Client: Which surface of the target does this antibody Fv cover?

Consultant: A largely acidic one, made of helices, neighbouring loops and the C-terminal tail of a PemK/MazF family toxin from Enterobacterales. All structures and binding effects here come from computer prediction, not laboratory measurement.

Client: The target is: MPPKKGTSKFKRGQIWNIDLSPTRGHEIRTGVKDNTRPCLILSPSNVNNIGMVFIAPITQGASDIASEEGFLVTLSGAGTKTAGKIVLNQSRFLDIKDRVSSSSPVEKVDNYIVEECLGKLNAILDLELEEED

The starting design, numbered sequentially along each chain, is: VH: DVQLQESGPSLVKPSQTLSLTCSVTGDIVSKRIWSWIRKFPGNRLEYMGYVDGDGNTLYNPSLKSRISITRDTSKNQYYLDLNSVTTEDTATYYCANKQLDYWGQGTLVTVSA VL: DIVLTQSPATLSVTPGNSVSLSCRASQSILNIIHWYQQKSHESPRLLIKYGYRLQSGIPSRFRGRGRGTRFRLSINSVETEDFGMYFCQQDYSTPLTFGGGTKLEIK

A model of the two together, with the target as the first chain:
């Protein structure tokens, strides 16, 4: 019998507490001992099932984080359990299986939050590749 | 389906406070971010500010000393107060969600002696 | 503040023809720009987010393009229901700002 196809527990729109250690340079970091922080999963299940998951970290601080609102999506006051701002120019692919300590996500955010994140990521990465006049 | 409706006086005298109410149905005020926008004669739109689900605000700097946006979660309403109005504050006032995809019908407020 | 300049102020068109409305930003805003339609005695209606993303229920004859400082809203084969005001709005920096509008009217 062929082995059962694995289904990742990591789904787009979920927030997980993820250990981002080690960090370097302008990468977001905690002000405490470890570098665990809430992160939003932005990659779809067919990508996540392969093993690398695209995440954006969430911060309540403003220290060495991107300052432009075009790079940020606000969660505070938006009805989520998680407060702070999603920092889209700190997004990255990570193998997060060994970076989470919990068996379930913190929450799953409303789809409009995911849509805002994807729209701003598109802007940051210039995915339309249109020529400017 | 989310619906917003503005209410309040249509005439305000100069130097007084303009006060408006937005009533929200189909969503919970304490769980979202809500905006006020106004449209002047001549079709210029101005974003005035927002209040979030925790009661924190962000105001257009051009209005910061005069504007207050508050909410009452028990009534599922949020409010605009604009102090010390002049005839230049005559406009149609809209409430809207943060995404600006749900708008109230708008209410014309005239500031005149 | 980021200033959005819309041109032309008024655009007259015969139904069936295509038009393009311009919006220019005073600084780069990537493509973090949104487009609204407002008809007489109605509230603004969101058409396009992020320069290109057509909103649910908006006809495919509407198309947005641009990045940086120059943006366009195109309407292929204008229909009688399309006449009214059109506004661009930037969501790149606070305070959020709107363009001065373009009136699309029947020729």
């Amino acid at each position: 019998m062929p082995p059962k196809k694995g289904t990742s527990k990591f789904k787009r729109g979920q927030i997980w507490n993820i250990d981002l250690s080690p960090t370097r340079g302008h990468e977001i970091r905690t002000g405490v001992k470890d570098n665990t922080r809430p992160c939003l999963i932005l990659s779809p299940s067919n990508v996540n099932n392969i093993g690398m998951v695209f995440i954006a970290p969430i911060t309540q601080g403003a220290s060495d984080i991107a300052s432009e609102e075009g790079f940020l999506v606000t969660l505070s006051g938006a009805g989520t359990k998680t407060a702070g701002k999603i920092v889209l120019n700190q997004s990255r692919f990570l193998d997060i299986k060994d970076r989470v300590s919990s068996s379930s996500p913190v929450e799953k955010v409303d789809n409009y939050i995911v849509e805002e994140c994807l729209g701003k990521l598109n802007a940051i990465l210039d995915l339309e590749l249109e020529e400017e006049d | 389906d989310v619906q917003l409706q503005e209410s309040g006086p249509s005439l305000v005298k100069p130097s007084q406070t303009l006060s408006l109410t937005c009533s929200v149905t189909g969503d919970i005020v304490s769980k979202r971010i809500w905006s006020w926008i106004r449209k002047f004669p001549g079709n210029r739109l101005e974003y005035m500010g927002y209040v979030d689900g925790d009661g924190n605000t962000l105001y257009n700097p051009s209005l910061k000393s005069r504007i207050s946006i508050t909410r009452d979660t028990s009534k599922n309403q949020y409010y605009l107060d604009l102090n010390s109005v002049t005839t230049e504050d005559t406009a149609t006032y809209y409430c809207a969600n943060k995404q600006l995809d749900y708008w109230g019908q708008g209410t014309l407020v005239t500031v005149s002696a | 503040d980021i200033v959005l300049t819309q041109s032309p102020a008024t655009l007259s068109v015969t139904p069936g023809n295509s038009v393009s409305l311009s919006c220019r930003a005073s600084q780069s805003i990537l493509n973090i720009i949104h487009w609204y339609q407002q008809k007489s005695h109605e509230s603004p209606r969101l058409l396009i987010k992020y320069g290109y993303r057509l909103q649910s229920g908006i006809p495919s004859r509407f198309r947005g393009r641009g990045r940086g400082t120059r943006f366009r809203l195109s309407i292929n084969s204008v229909e009688t229901e399309d006449f009214g005001m059109y506004f661009c709005q930037q969501d790149y920096s606070t305070p959020l700002t709107f363009g001065g509008g373009t009136k699309l009217e029947i020729k």

Each step modifies the template, the best design so far. Light-chain Leu30 and Ile32, in CDR-L1, rest against target Ala123, and Ile32 also against Gly70. Give me a call on Leu30→Val + Ile32→Leu: keep, cut, or indifferent?

Consultant: Cut; predicted binding worsens sharply, and no reliable complex emerges. Both replacements remain hydrophobic, so shape may matter here, though either could be responsible.

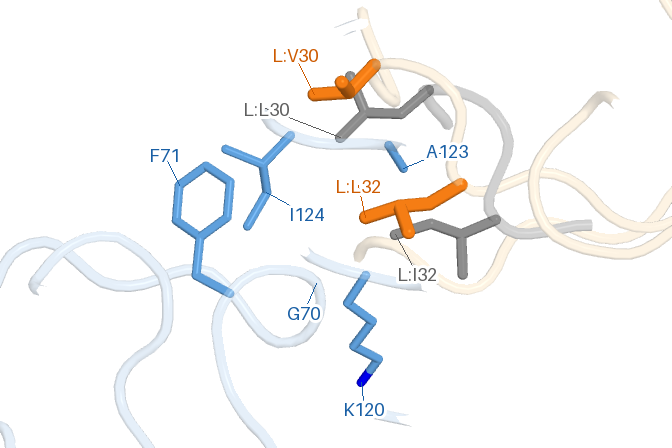
Light-chain Leu30→Val + Ile32→Leu near target Gly70 and Ala123, with old side chains gray, new ones orange and target residues blue. These views use one predicted model apiece and draw its polar contacts as dashes; the text goes by what most predictions agree on, which may be fewer bonds.

Client: In CDR-H2, heavy-chain Asp52 leans on target Gly77, and heavy-chain Gly53 hydrogen-bonds to it, backbone to backbone. Would Asp52→Glu + Gly53→Arg disrupt binding?

Consultant: Yes, predicted binding is severely disrupted, leaving the placement uncertain. Larger side chains may crowd this close backbone approach.

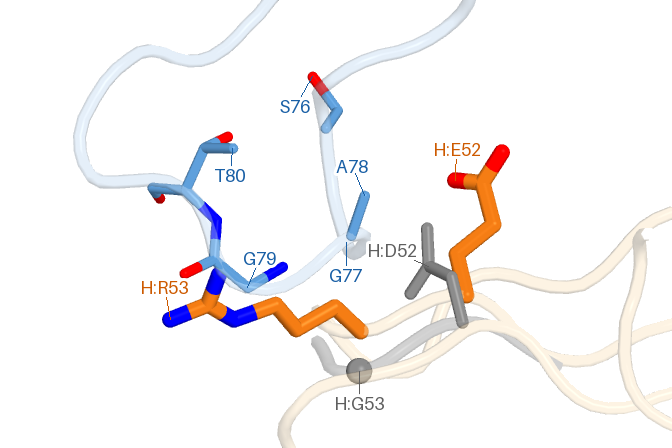
Heavy-chain Asp52→Glu + Gly53→Arg, overlaid on the template's pose, near target Ser76, Gly77 and Ala78.

Client: Heavy-chain Lys31, in CDR-H1, makes a backbone hydrogen bond with target Gly79; heavy-chain Gly55 has no consistent partner. What's the likely effect of Lys31→Ser + Gly55→Asp?

Consultant: A large predicted loss, with no dependable docking. The contacts don't explain it, since serine could make the same backbone bond.

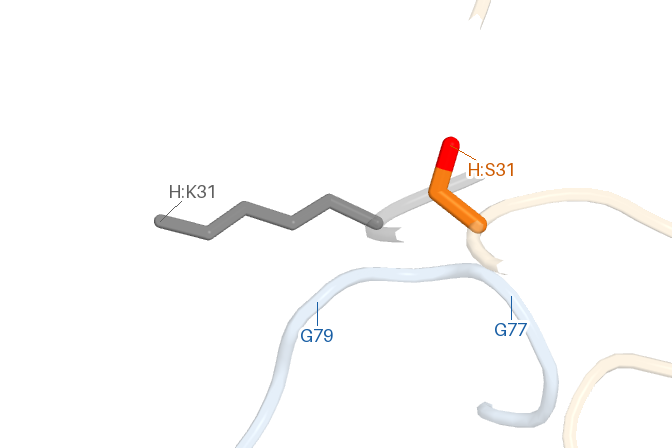
Heavy-chain Lys31→Ser near target Gly77 and Gly79.

Client: Light-chain Asp91, in CDR-L3, sits near the like charge of target Glu116. Does Asp91→Glu outperform the template?

Consultant: Yes, it is predicted to outperform, and becomes the template. Though close to target Glu69 and Glu116, Glu91 forms a salt bridge with Lys120 and a backbone bond with Gly70. Its extra length probably brings the lysine within reach. Elsewhere, heavy-chain Lys98 pairs with target Glu69, while light-chain Thr94 loses its hydrogen bond there.

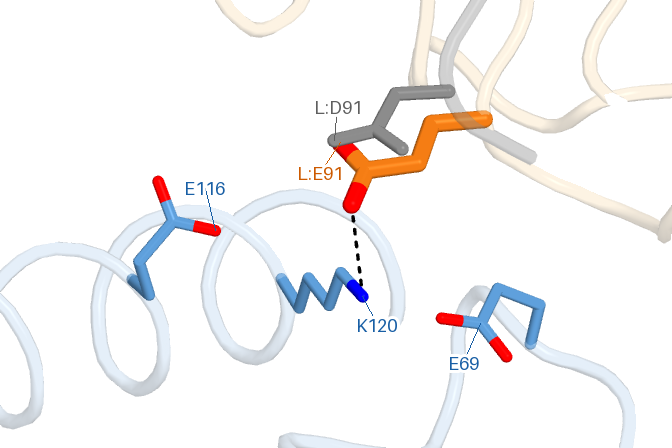
Light-chain Asp91→Glu among target Glu69, Glu116 and Lys120.

Client: Besides that Lys98 pairing in CDR-H3, light-chain Tyr50 in CDR-L2 lies against target Gly119 and Lys120 and hydrogen-bonds to Glu116. Is binding preserved with heavy-chain Lys98→Arg + light-chain Tyr50→Asp?

Consultant: No, predicted binding is greatly reduced, and the pose is unresolved. Arginine retains the charge, but aspartate removes a ring from the helix and could repel target Glu116. The effects aren't separable.

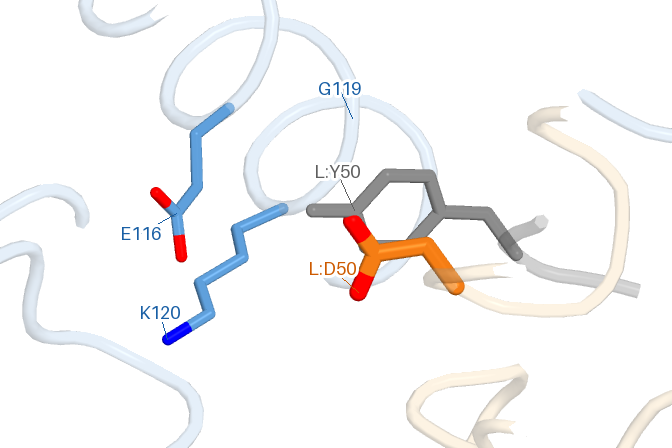
Light-chain Tyr50→Asp near target Glu116, Gly119 and Lys120.

Client: Heavy-chain Arg32, in CDR-H1, forms a salt bridge with target Asp110 and contacts Tyr112. Is Arg32→Ile an improvement?

Consultant: No, a predicted regression. Isoleucine only grazes target Gly77. Neighbouring binder residues pick up target Ser76, but hydrogen bonds to Gly77 and Gly79 disappear. The salt bridge may help hold this region in register.

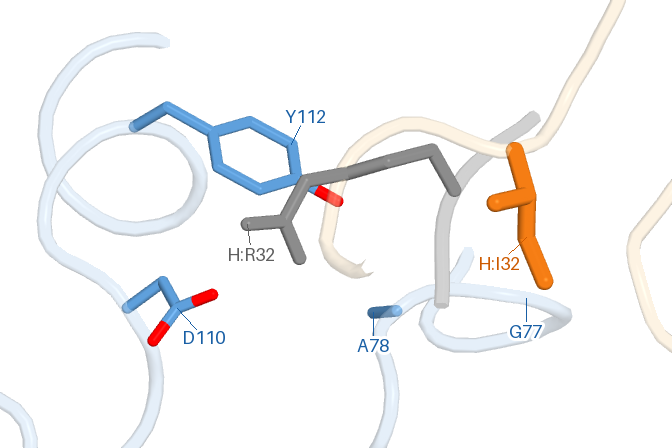
Heavy-chain Arg32→Ile near target Gly77, Asp110 and Tyr112.

Client: Light-chain Tyr50 covers target Gly119 and Lys120, and light-chain Tyr52 touches Glu128. Keep or cut Tyr50→Glu + Tyr52→His?

Consultant: Cut; modelled binding falls steeply, with no trustworthy arrangement. Losing the ring and placing an acid beside target Glu116 is again a plausible cause, but histidine may contribute.

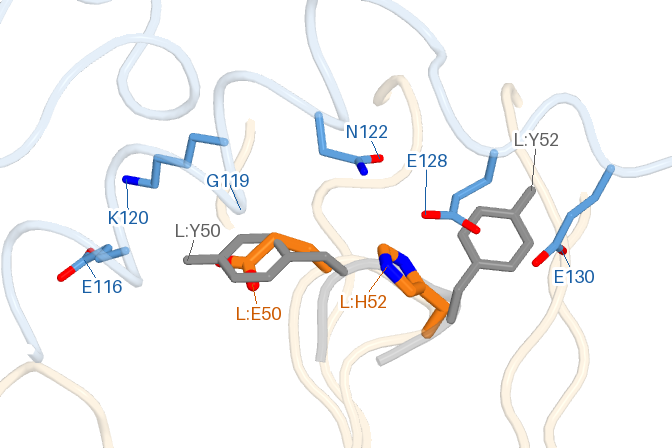
Light-chain Tyr50→Glu + Tyr52→His near target Glu116, Lys120 and Glu128.

Client: Would heavy-chain Gly53→Ile alone, at the backbone bond to target Gly77, disrupt binding?

Consultant: Yes, drastically in the prediction, which settles on no clear complex. A bulky, branched side chain probably cannot fit where the backbones meet.

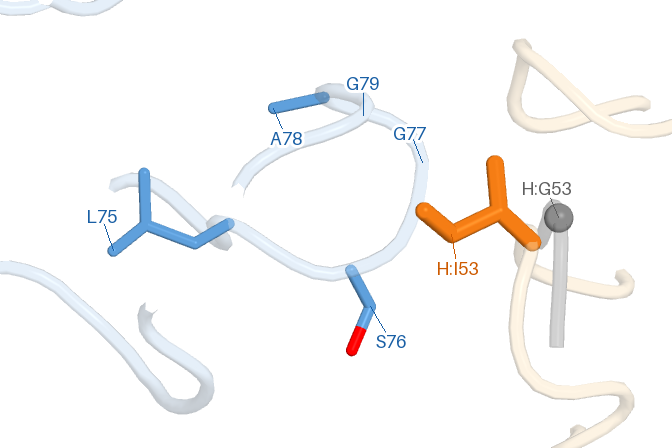
Heavy-chain Gly53→Ile beside target Ser76, Gly77 and Ala78.

Client: Heavy-chain Lys31 bonds to target Gly79, and light-chain Leu30 nestles against Ala123 and Ile124. What should I expect from Lys31→Ser + Leu30→Asn?

Consultant: A large predicted loss, without a credible pose. Polar asparagine seems ill suited to that hydrophobic patch, but Lys31→Ser has now appeared in another poor pair, so blame stays open.

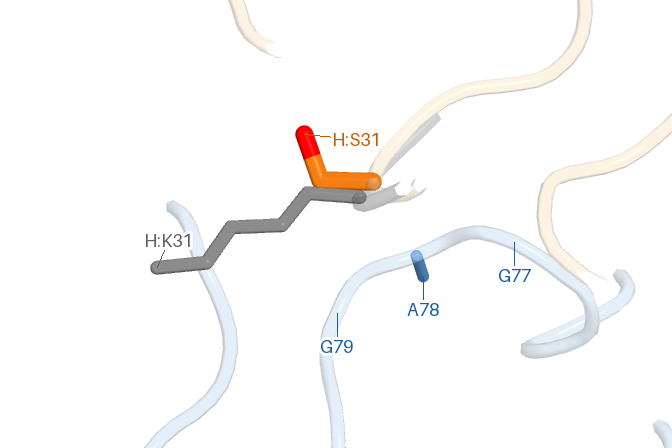
Heavy-chain Lys31→Ser near target Gly77, Ala78 and Gly79.

Client: Heavy-chain Gly53 bonds to target Gly77, and light-chain Tyr52 meets Glu128. Does Gly53→Ser + Tyr52→Met outperform the template?

Consultant: No, it is predicted to underperform. Serine retains the backbone bond and adds hydrogen bonds to target Gly77 and Gly79; methionine still touches Glu128. However, heavy-chain Lys31, Asp54 and Lys98 lose their bonds to target Gly79, Gly77 and Glu69, respectively. Local gains may come at the neighbours' expense.

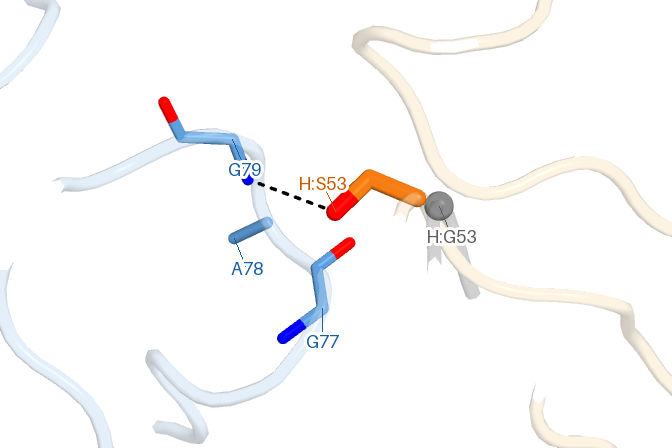
Heavy-chain Gly53→Ser near target Gly77, Ala78 and Gly79.

Client: Heavy-chain Ile33 contacts target Thr74 and Ala78, beside the bond between heavy-chain Gly53 and target Gly77. Is binding preserved with Ile33→Pro + Gly53→Leu?

Consultant: No, computed binding drops heavily, and the docking is indeterminate. Leucine probably crowds the loop as isoleucine seemed to, and proline may also distort CDR-H1.

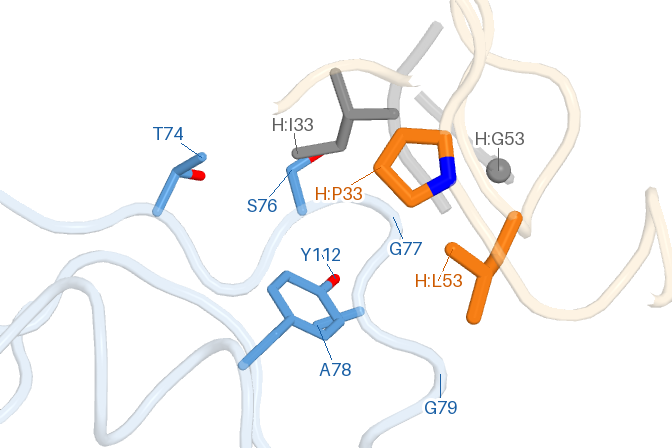
Heavy-chain Ile33→Pro + Gly53→Leu near target Thr74, Gly77 and Ala78.

Client: In CDR-L2, light-chain Tyr52 touches target Glu128, and light-chain Arg53 hydrogen-bonds to the backbone of Glu115. Is Tyr52→Arg + Arg53→Leu an improvement?

Consultant: Yes, a predicted improvement, and the new template. Arg52 stays against target Glu128 and forms a salt bridge with Asp126, while Leu53 merely brushes Gly119 and Asn122. Some light-chain contact with target Ala123 is lost. Positive charge plausibly suits the acidic tail, although neither replacement is tested alone.

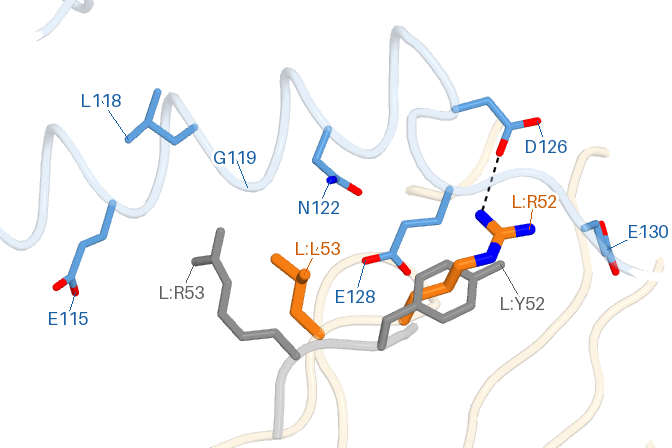
Light-chain Tyr52→Arg + Arg53→Leu near target Glu115, Asp126 and Glu128.

Client: Light-chain Tyr50 rests on target Gly119 and Lys120, and light-chain Thr94 on Glu69. What's your call on Tyr50→Ala + Thr94→Ile?

Consultant: Cut; predicted binding is far weaker, with no convincing fit. Alanine may leave the helix uncovered, while isoleucine puts a nonpolar group beside an acid.

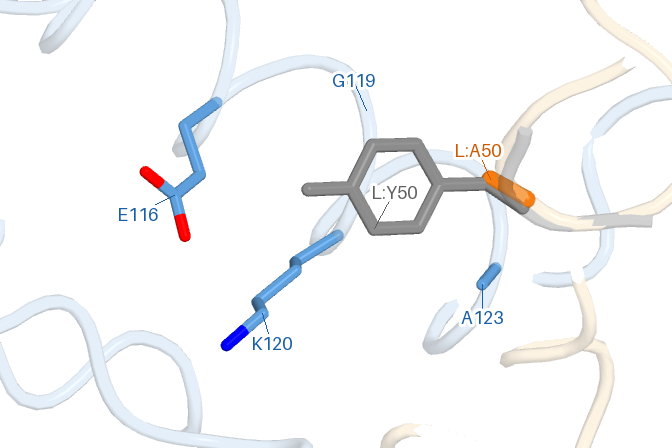
Light-chain Tyr50→Ala near target Glu116, Gly119 and Lys120.

Client: Would heavy-chain Arg32→Tyr, replacing the partner of target Asp110 and Tyr112, disrupt binding?

Consultant: Yes, modelled binding weakens. Tyrosine keeps contact with target Tyr112 and gains a backbone bond to Gly77, but the salt bridge goes, as does heavy-chain Gly53's bond. Together with isoleucine, this suggests that the charge matters.

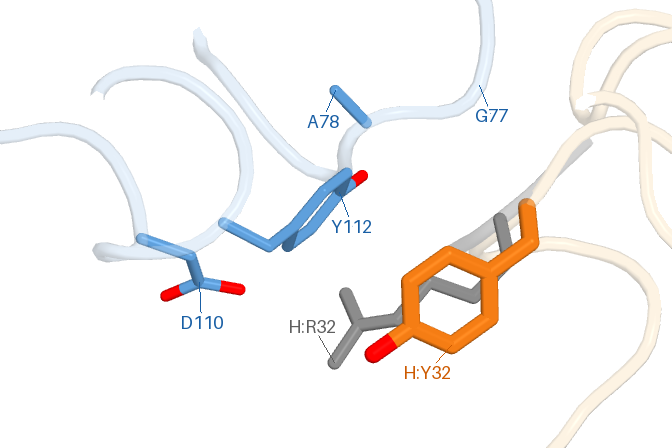
Heavy-chain Arg32→Tyr near target Gly77, Asp110 and Tyr112.

Client: Heavy-chain Asp54 hydrogen-bonds to target Gly77's backbone. Light-chain Asn31 touches target Ala123 and hydrogen-bonds to Asp126. What's the likely effect of Asp54→Asn + Asn31→Ser?

Consultant: A predicted gain, making this the template. Both new residues only skim the target, but heavy-chain Ile33 gains contact with target Ala78, and light-chain Ile32 with Ala123. Less negative charge or closer seating might help; the contacts don't settle which replacement matters.

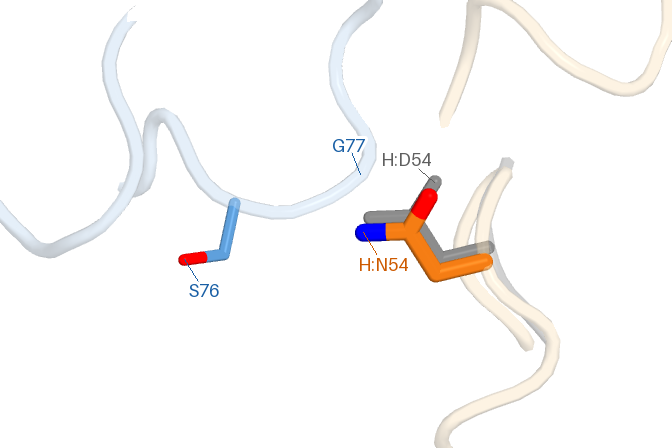
Heavy-chain Asp54→Asn near target Ser76 and Gly77.

Client: Light-chain Tyr50 covers target Gly119 and Lys120, while light-chain Glu91 bonds to Gly70 and pairs with Lys120. Does Tyr50→Arg + Glu91→Asp outperform the template?

Consultant: No, it is predicted to underperform badly. Arg50 forms a salt bridge with target Glu116, but Asp91 hardly reaches Gly70 or Lys120, and several heavy-chain contacts vanish. Undoing the earlier lengthening probably hurts, and losing the ring may too.

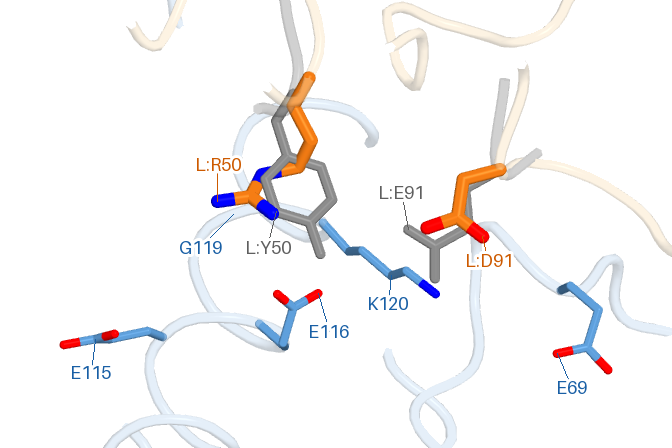
Light-chain Tyr50→Arg + Glu91→Asp near target Glu69, Glu116 and Lys120.

Client: Which design comes out best?

Consultant: The one carrying heavy-chain Asp54→Asn and light-chain Asn31→Ser + Tyr52→Arg + Arg53→Leu + Asp91→Glu. Its modelled interface is confident, and its predicted binding is far better than at the start.

Its sequence is: VH: DVQLQESGPSLVKPSQTLSLTCSVTGDIVSKRIWSWIRKFPGNRLEYMGYVDGNGNTLYNPSLKSRISITRDTSKNQYYLDLNSVTTEDTATYYCANKQLDYWGQGTLVTVSA VL: DIVLTQSPATLSVTPGNSVSLSCRASQSILSIIHWYQQKSHESPRLLIKYGRLLQSGIPSRFRGRGRGTRFRLSINSVETEDFGMYFCQQEYSTPLTFGGGTKLEIK

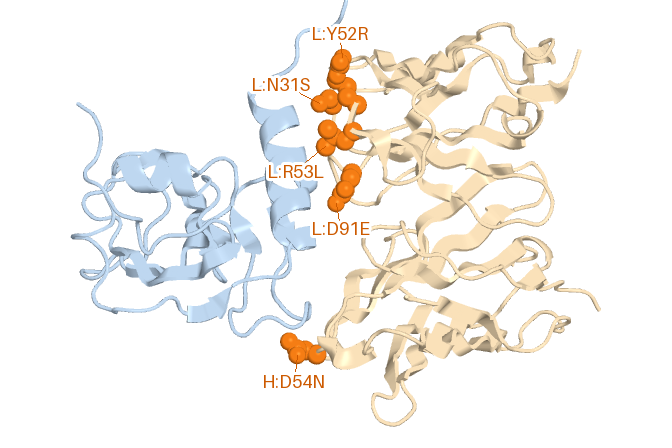
The final complex, with the target pale blue, the binder pale orange and side chains differing from the start as orange spheres.

Client: What does this target want from a binder?

Consultant: The predictions favor positive side chains facing its acids: heavy-chain Arg32 at target Asp110, heavy-chain Lys98 at Glu69, and light-chain Arg52, Arg65 and Arg67 along the tail from Asp126 to Asp133. Target Lys120 suits an acid with the reach of light-chain Glu91.

They also favor tiny heavy-chain Gly53 against target Gly77. Although only tested in pairs, light-chain Tyr50 seems best left aromatic over target Gly119 and Lys120, and light-chain Leu30 and Ile32 left as hydrophobic cover around Ala123 and Ile124. Avoid bulk at heavy-chain 53, removing the charge at heavy-chain 32, and shortening light-chain 91, and be wary of trading light-chain Tyr50 for a charged or small residue.